Engineer: What is the target?

Analyst: A NUDIX hydrolase from the Microgenomates group of bacteria, or possibly one domain of it. NUDIX enzymes typically cleave nucleoside diphosphates linked to another group. Its sequence is: MFTIGVFAIILNKHIQILLSHRNDMDTWNLPGGGMKPYETPINALIREVKEETGLTVTINKIVALNSKPQDSEIVLTFLCEIKKGKVKLSDEADEHRWFSLKDLPLNTVPKQLERICFFFQNPEKVFLKIQNQSGTKDLLKTGKLEILNKKLLKKYLG

Engineer: The binder is a minibinder of 80 residues. The starting design is: MDLKELIEKVYEKVKTGKENIVFEVDSDDIDWDSWAGEIFGYIMQIYGGNDGKIPDFSKFSDSQKEQIKEILKLLLKALD

Engineer: Where does it sit?

Analyst: Binder strand 1, around Asn20 to Asp26, runs alongside the target strand from Val126 to Gln131, joined by backbone hydrogen bonds. Binder helix 2 covers target residues such as Phe2, Leu65, Ser67 and Ile74. Helix 3 lies over Ile4, the Met35 to Pro41 stretch, Leu76 and Phe78. All of this, the poses as well as every judgment on binding below, comes from computation; nothing has been measured in a laboratory.

Engineer: The first round pairs two mutations: serine in place of Val25 on strand 1, and leucine in place of Ile43 on helix 2. Val25 rests against the target's Ile130, while Ile43 has no lasting contact. Quick question: does the pair make the binder bind the target better?

Analyst: Yes, binding is predicted to go up, and this double mutant becomes the parent. Ser25 now only grazes Ile130, and Leu43 lightly touches the target's Leu128. The contacts don't explain the gain, and since the mutations came together, neither can be credited alone.

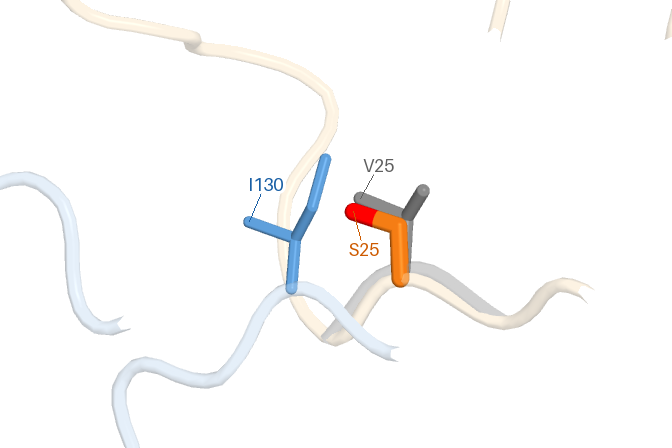
Serine in place of Val25, with the old side chain in gray, the new one in orange and the target's Ile130 in blue. Throughout, dashed lines are the polar contacts of just the one model drawn; only those that persist from model to model count as bonds in the text.

Engineer: Next, lysine in place of Ala36 on helix 2. Ala36 lightly touches the target's Ser67, Pro69, Glu73 and Ile74. Is this variant better, worse, or the same as the parent for binding the target?

Analyst: Worse, by the predictions, so the parent stays. Lys36 makes no lasting contact. Nearby, Trp35 loses Phe2, and Phe40 loses Leu65 and Ser67. Alanine is small and sits close to the target; a long, charged side chain probably doesn't fit there.

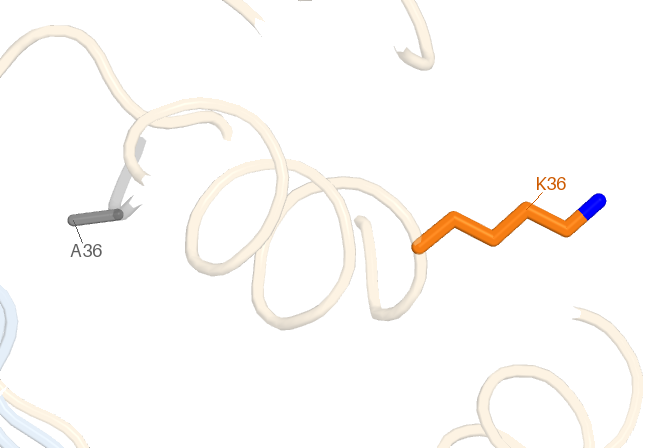
Lysine in place of Ala36, with the old binder laid onto the new pose and no target residue close enough to be drawn.

Engineer: Now tyrosine in place of Phe60, in the loop before helix 3. Phe60 has no lasting contact with the target. How would you describe the impact of this mutation on binding?

Analyst: Positive, most likely, as modelled, and the tyrosine variant is the new parent. Tyr60 now lies against the target's Phe2, as does Ile68. The Trp35 side chain also gains a hydrogen bond to the backbone of Ser72. An aromatic ring meeting Phe2 is a plausible source of the gain, though no hydrogen bond from the new hydroxyl appears.

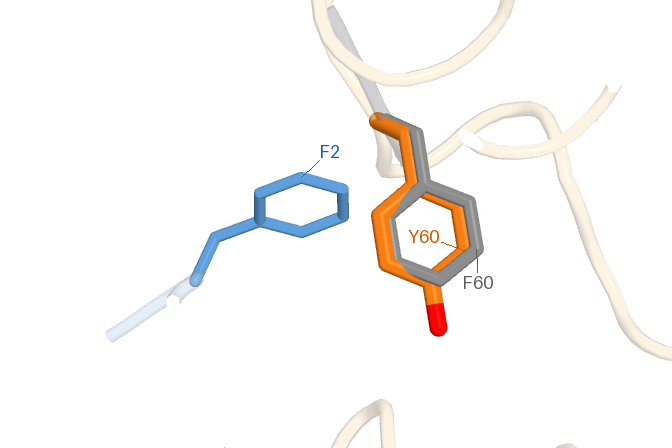
Tyrosine in place of Phe60, shown with the target's Phe2.

Engineer: Lysine in place of Glu24, on strand 1. Glu24 forms salt bridges with the target's Lys129 and Lys155, touches Phe127 and Lys129, and shares backbone hydrogen bonds with Leu128 and Ile130. It also sits near Glu114, a like charge. Does the mutation weaken or strengthen the grip of this binder on the target?

Analyst: It weakens it greatly, according to the predictions, and the parent is kept. Lys24 still touches Phe127 and Lys129, but both salt bridges and the backbone bond with Ile130 are gone. Trp35 also loses its contacts with Ile4 and Ser72. The likely reason is charge: a positive side chain now faces two target lysines.

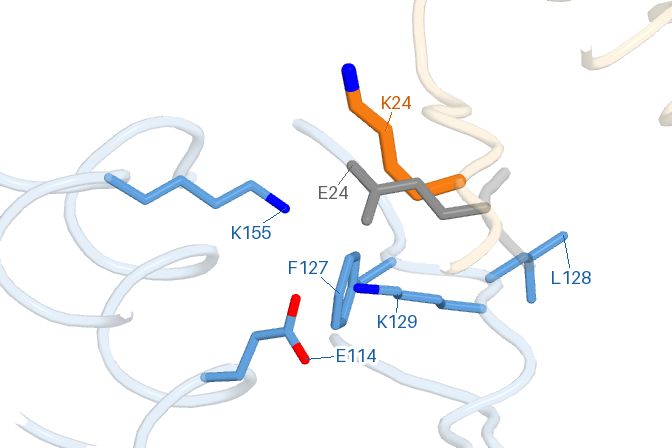
Lysine in place of Glu24, shown with the target's Glu114, Phe127, Leu128, Lys129 and Lys155.

Engineer: Methionine in place of Gln67, on helix 3. The Gln67 side chain hydrogen-bonds to the backbone of the target's Lys36 and Glu39, and rests on Ile4 and Met35. Quick question: does the binder bind better with methionine?

Analyst: No, it is predicted to bind much worse, and the parent is unchanged. Met67 keeps Ile4 and Met35 and adds Phe2, yet both hydrogen bonds vanish. Methionine's side chain can't replace glutamine's polar group, which probably matters more here than the extra greasy contact.

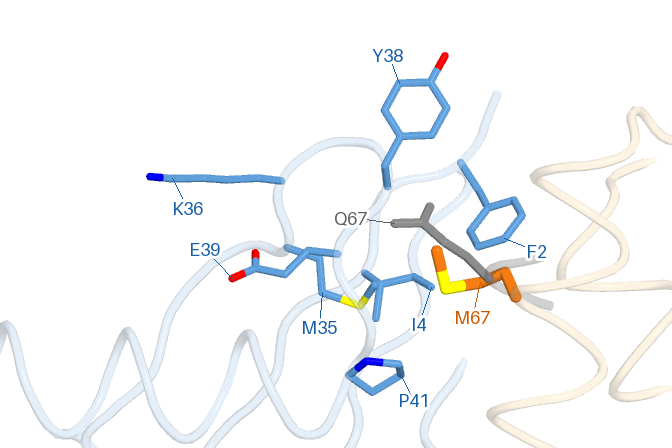
Methionine in place of Gln67, shown with the target's Phe2, Ile4, Met35, Lys36, Tyr38, Glu39 and Pro41.

Engineer: Isoleucine in place of Phe23, on strand 1. Phe23 lies against the target's Leu128 and Ile130. Is the variant better, worse, or the same as the parent?

Analyst: Worse, on the computed ranking, so it isn't carried forward. Ile23 holds on to Leu128 but loses Ile130. Further off, Trp35 loses Ile4 and its bond to Ser72, and Ile68 loses Phe2. Isoleucine is still hydrophobic but smaller than phenylalanine, so it probably covers less of this greasy patch.

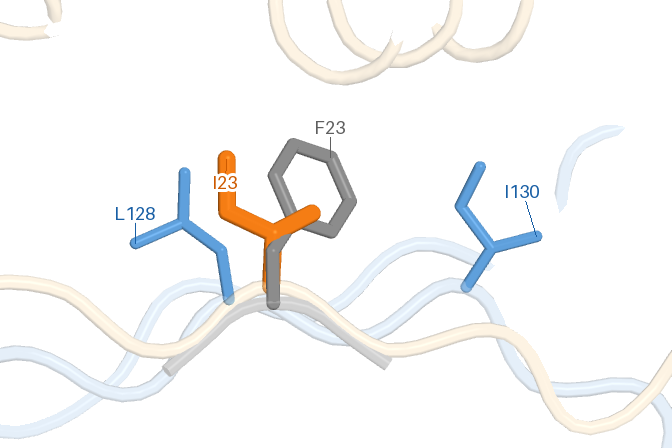
Isoleucine in place of Phe23, shown with the target's Leu128 and Ile130.

Engineer: Two mutations on helix 3: tryptophan in place of Gln67 and histidine in place of Ile71. Gln67 has the contacts we just discussed, and Ile71 nestles against the target's Ile4 and Leu76. How would you describe the impact on binding?

Analyst: Negative, most likely, and strongly so in the predictions; the parent remains. The model doesn't settle on a trustworthy placement, so the new contacts can't be read. Losing glutamine's hydrogen bonds and putting a more polar residue against Ile4 and Leu76 could both hurt, but the pair can't be separated.

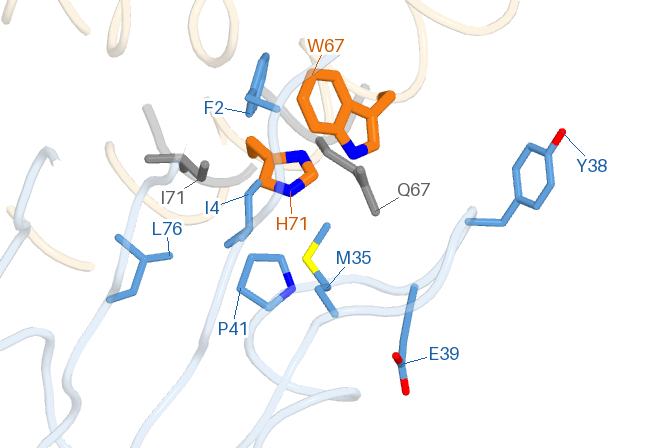
Tryptophan in place of Gln67 and histidine in place of Ile71, shown with the target's Phe2, Ile4, Met35, Tyr38, Glu39, Pro41 and Leu76.

Engineer: Another pair: lysine in place of Phe23 and threonine in place of Ser34, in the loop before helix 2. Phe23 touches Leu128 and Ile130, and Ser34 touches the target's Ser72. Does the pair weaken or strengthen the grip?

Analyst: It weakens it, by a large margin in the predictions, and the parent stays. Lys23 only skims Leu128, and Thr34 has no lasting contact. The whole pose shifts: Trp35 trades Phe2, Ile4 and its Ser72 hydrogen bond for Leu128. A charged side chain suits a greasy patch poorly, though threonine's share is unknown.

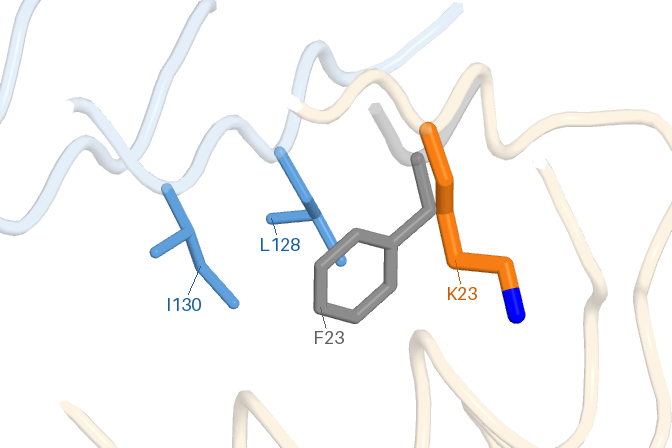
Lysine in place of Phe23, shown with the target's Leu128 and Ile130.

Engineer: Lysine in place of Ala36 again, this time on the current parent. Here Ala36 makes a backbone hydrogen bond to the target's Ser67 and rests on Glu73 and Ile74. Quick question: does it bind better now?

Analyst: No, the predictions have it binding much worse, and the parent holds. Lys36 again finds no lasting contact, and the pose moves. Val22 loses Phe127, Phe23 loses Ile130, and Glu24 loses its backbone bond with Ile130, while Tyr42 picks up Leu65 and Ser67. Size and charge remain the likely problem in this close-set spot.

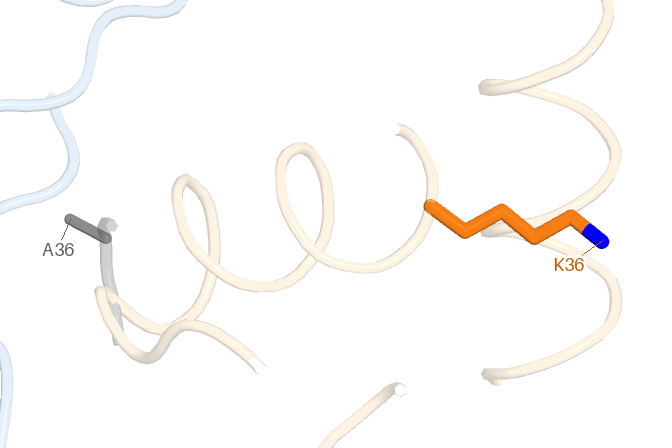
Lysine in place of Ala36 on the later parent, with the old binder laid onto the new pose and no target residue close enough to be drawn.

Engineer: Tryptophan in place of Gln64, on helix 3. Gln64 sits against the target's Phe2. Is the variant better, worse, or the same as the parent?

Analyst: Much worse, as predicted, so the parent is retained. Trp64 reaches Met1, and its side chain hydrogen-bonds to the backbone of Phe2. Meanwhile, strand 1 loses contacts: Phe23 with Ile130, Glu24 with Phe127, and the Asp26 backbone bond with Ile130. Perhaps the bulky ring disturbs the fit elsewhere, despite its good local contacts.

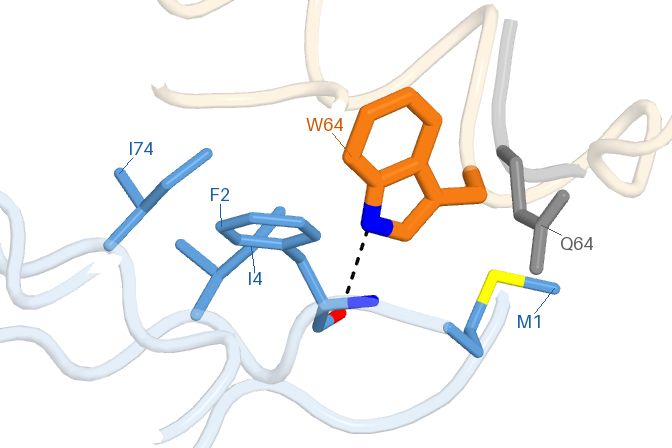
Tryptophan in place of Gln64, shown with the target's Met1, Phe2, Ile4 and Ile74.

Engineer: Same position, with arginine in place of Gln64, which still rests on Phe2 in the parent. How would you describe the impact on binding?

Analyst: Negative, most likely, and again large in the predictions; the parent is unchanged. Arg64 touches Phe2 and Ile4, and its side chain hydrogen-bonds to the backbone of Phe2. Yet Val22 loses Phe127, Phe23 loses Ile130, and Trp35 loses its bond to Ser72. Like tryptophan, arginine is larger than glutamine, so size may be the shared fault.

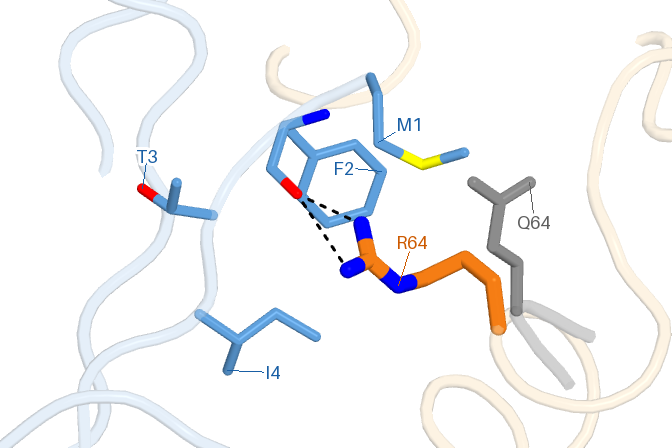
Arginine in place of Gln64, shown with the target's Met1, Phe2, Thr3 and Ile4.

Engineer: Back to strand 1, with methionine in place of Phe23, the residue that covers Leu128 and Ile130. Does this weaken or strengthen the grip?

Analyst: It weakens it, the predictions say, and the parent stays. Met23 keeps Leu128 but loses Ile130, just as isoleucine did. Methionine is hydrophobic but lacks the broad aromatic ring, which probably serves this patch better.

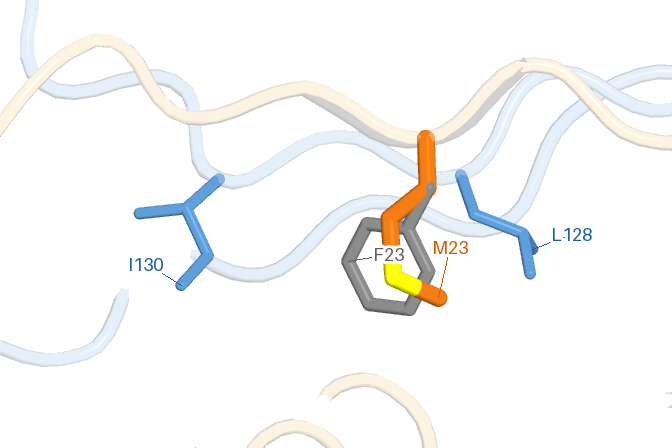
Methionine in place of Phe23, shown with the target's Leu128 and Ile130.

Engineer: A pair at the end of strand 1: asparagine in place of Glu24 and proline in place of Asp26. Glu24 has its salt bridges to Lys129 and Lys155. Asp26 shares a backbone hydrogen bond with Ile130, touches Gln131, and hydrogen-bonds through its side chain to the backbone of Asn132. Quick question: does the pair improve binding?

Analyst: No, binding is predicted to be much worse, and the parent is kept. Asn24 touches only Lys129, Pro26 has no lasting contact, and the pose shifts. Val22 loses its backbone bonds with Val126 and Leu128. Asparagine carries no charge to pair with the lysines, and proline lacks a backbone NH, but the two effects can't be told apart.

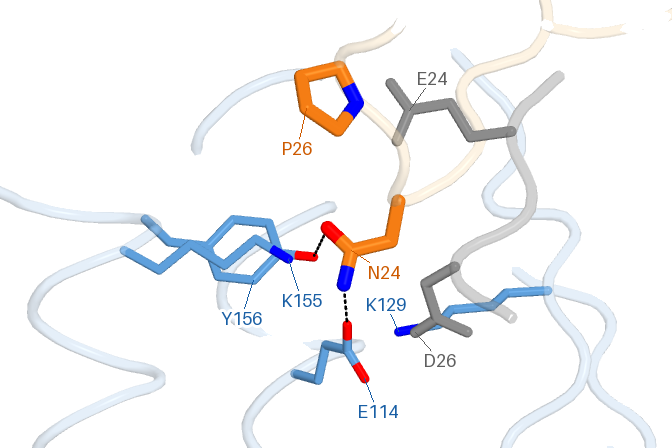
Asparagine in place of Glu24 and proline in place of Asp26, with the old binder laid onto the new pose and the target's Glu114, Lys129, Lys155 and Tyr156 drawn.

Engineer: Isoleucine in place of Leu74, on helix 3. Leu74 touches the target's Pro41, Ile42 and Phe78. Is the variant better, worse, or the same as the parent?

Analyst: Better, by prediction, and it becomes the parent. Ile74 keeps Pro41 and Phe78 and exchanges Ile42 for Ile62. On helix 2, Met44 moves from Ile130 to Leu128. Both side chains are hydrophobic and alike in size, so the contacts give no clear reason for the gain.

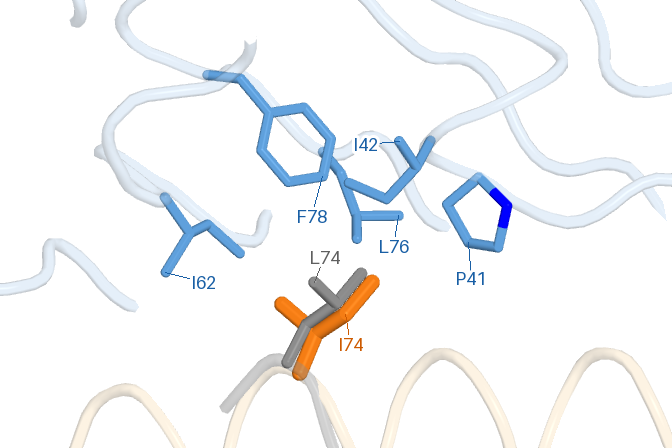
Isoleucine in place of Leu74, shown with the target's Pro41, Ile42, Ile62, Leu76 and Phe78.

Engineer: Phenylalanine in place of Trp35, on helix 2. Trp35 touches the target's Phe2, Ile4, Ser72 and Ile74, and its side chain hydrogen-bonds to the backbone of Ser72. How would you describe the impact?

Analyst: Negative, most likely, on the model's evidence, so the parent stays. Phe35 keeps none of those contacts. Ser27 also loses its hydrogen bond to Asn132, and Ala36 its backbone bond to Ser67. Phenylalanine is smaller and has no polar group in its ring, so it probably can't do both of tryptophan's jobs.

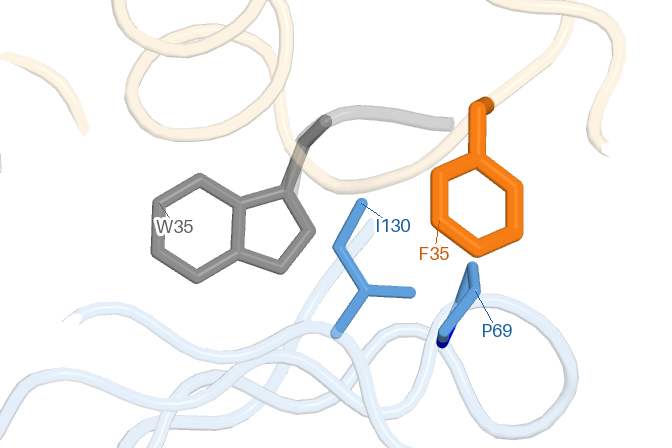
Phenylalanine in place of Trp35, with the old binder laid onto the new pose and the target's Pro69 and Ile130 drawn.

Engineer: Asparagine in place of Glu38, also on helix 2. Glu38 has no lasting contact with the target. Does the mutation weaken or strengthen the grip?

Analyst: It weakens it, in the predictions, and the parent is unchanged. Asn38 makes no lasting contact either. The losses are elsewhere: Ser27 with Asn132, and Trp35 with Ser72. The contacts don't show how this position causes them.

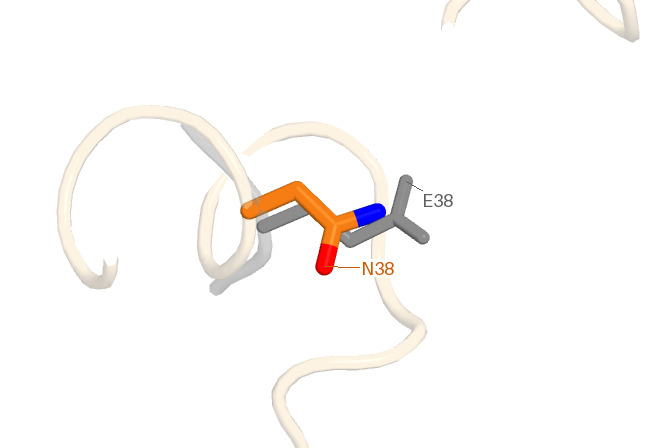
Asparagine in place of Glu38, with no target residue close enough to be drawn.

Engineer: Leucine in place of Tyr42, on helix 2. Tyr42 has no lasting contact with the target in the parent. Quick question: does leucine help?

Analyst: No, it is predicted to bind much worse, and the parent stands. Leu42 touches nothing lasting, while Ser27 loses its bond to Asn132 and Ser34 loses Pro69, including a hydrogen bond to its backbone. Tyrosine may support the binder's own fold, but the contacts can't confirm that.

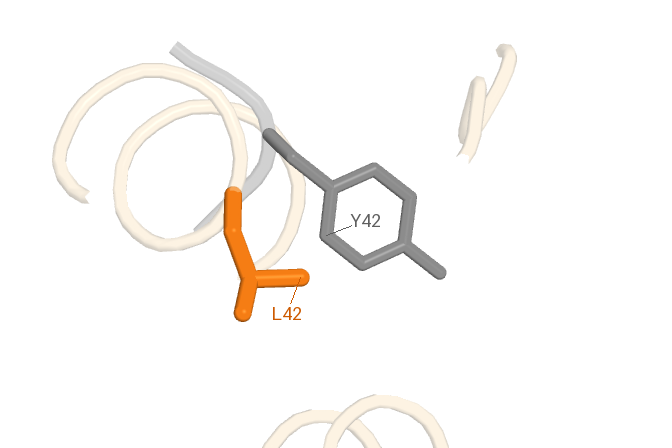
Leucine in place of Tyr42, with no target residue close enough to be drawn.

Engineer: Which design is best overall?

Analyst: The parent from the Leu74 round. It carries Ser25, Leu43, Tyr60 and Ile74, and is predicted to bind far better than the starting design. Its sequence is: MDLKELIEKVYEKVKTGKENIVFESDSDDIDWDSWAGEIFGYLMQIYGGNDGKIPDFSKYSDSQKEQIKEILKILLKALD

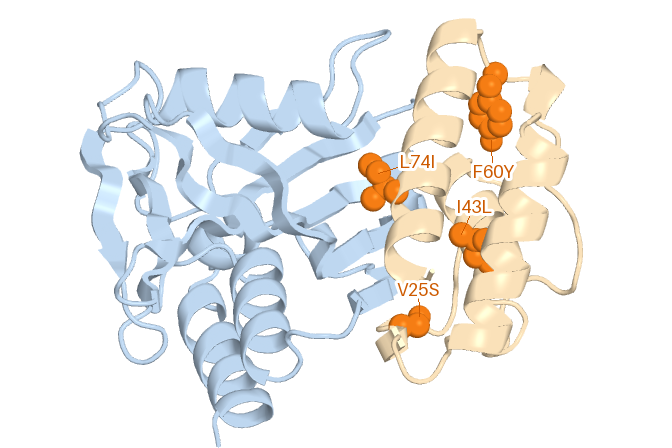
The whole final complex, with the target in pale blue, the binder in pale orange and the side chains that differ from the start as orange spheres.

Engineer: So what does this target want from a binder?

Analyst: The predictions favor a strand running alongside Val126 to Gln131, with its backbone bonds intact. On it, position 24 should be acidic, to meet Lys129 and Lys155; lysine there fares much worse, as does asparagine, though that came with a proline at 26. Position 23 favors a large aromatic over Leu128 and Ile130, since isoleucine and methionine both fall short, and lysine did badly alongside a second mutation.

On helix 2, the predictions favor tryptophan at 35, which combines greasy contact with a hydrogen bond to Ser72, and a small alanine at 36, where lysine fails twice. Glu38 and Tyr42 are best left alone, even though they don't touch the target.

Near helix 3, tyrosine at 60 suits Phe2. Glutamine is favored at 67 for its hydrogen bonds to Lys36 and Glu39, and at 64, where tryptophan and arginine gain local contacts but lose out overall. Position 74 wants a hydrophobic side chain, with isoleucine ahead of leucine. Ile71 fills a greasy spot by Ile4 and Leu76, but its only test was in a pair. Serine at 25 and leucine at 43 help together, with their separate shares unknown.

What to avoid, then, is reversed charge facing the lysines, bulk where the fit is close, and trading a polar side chain's hydrogen bonds for extra greasy contact. Whether the final design really binds is still unknown.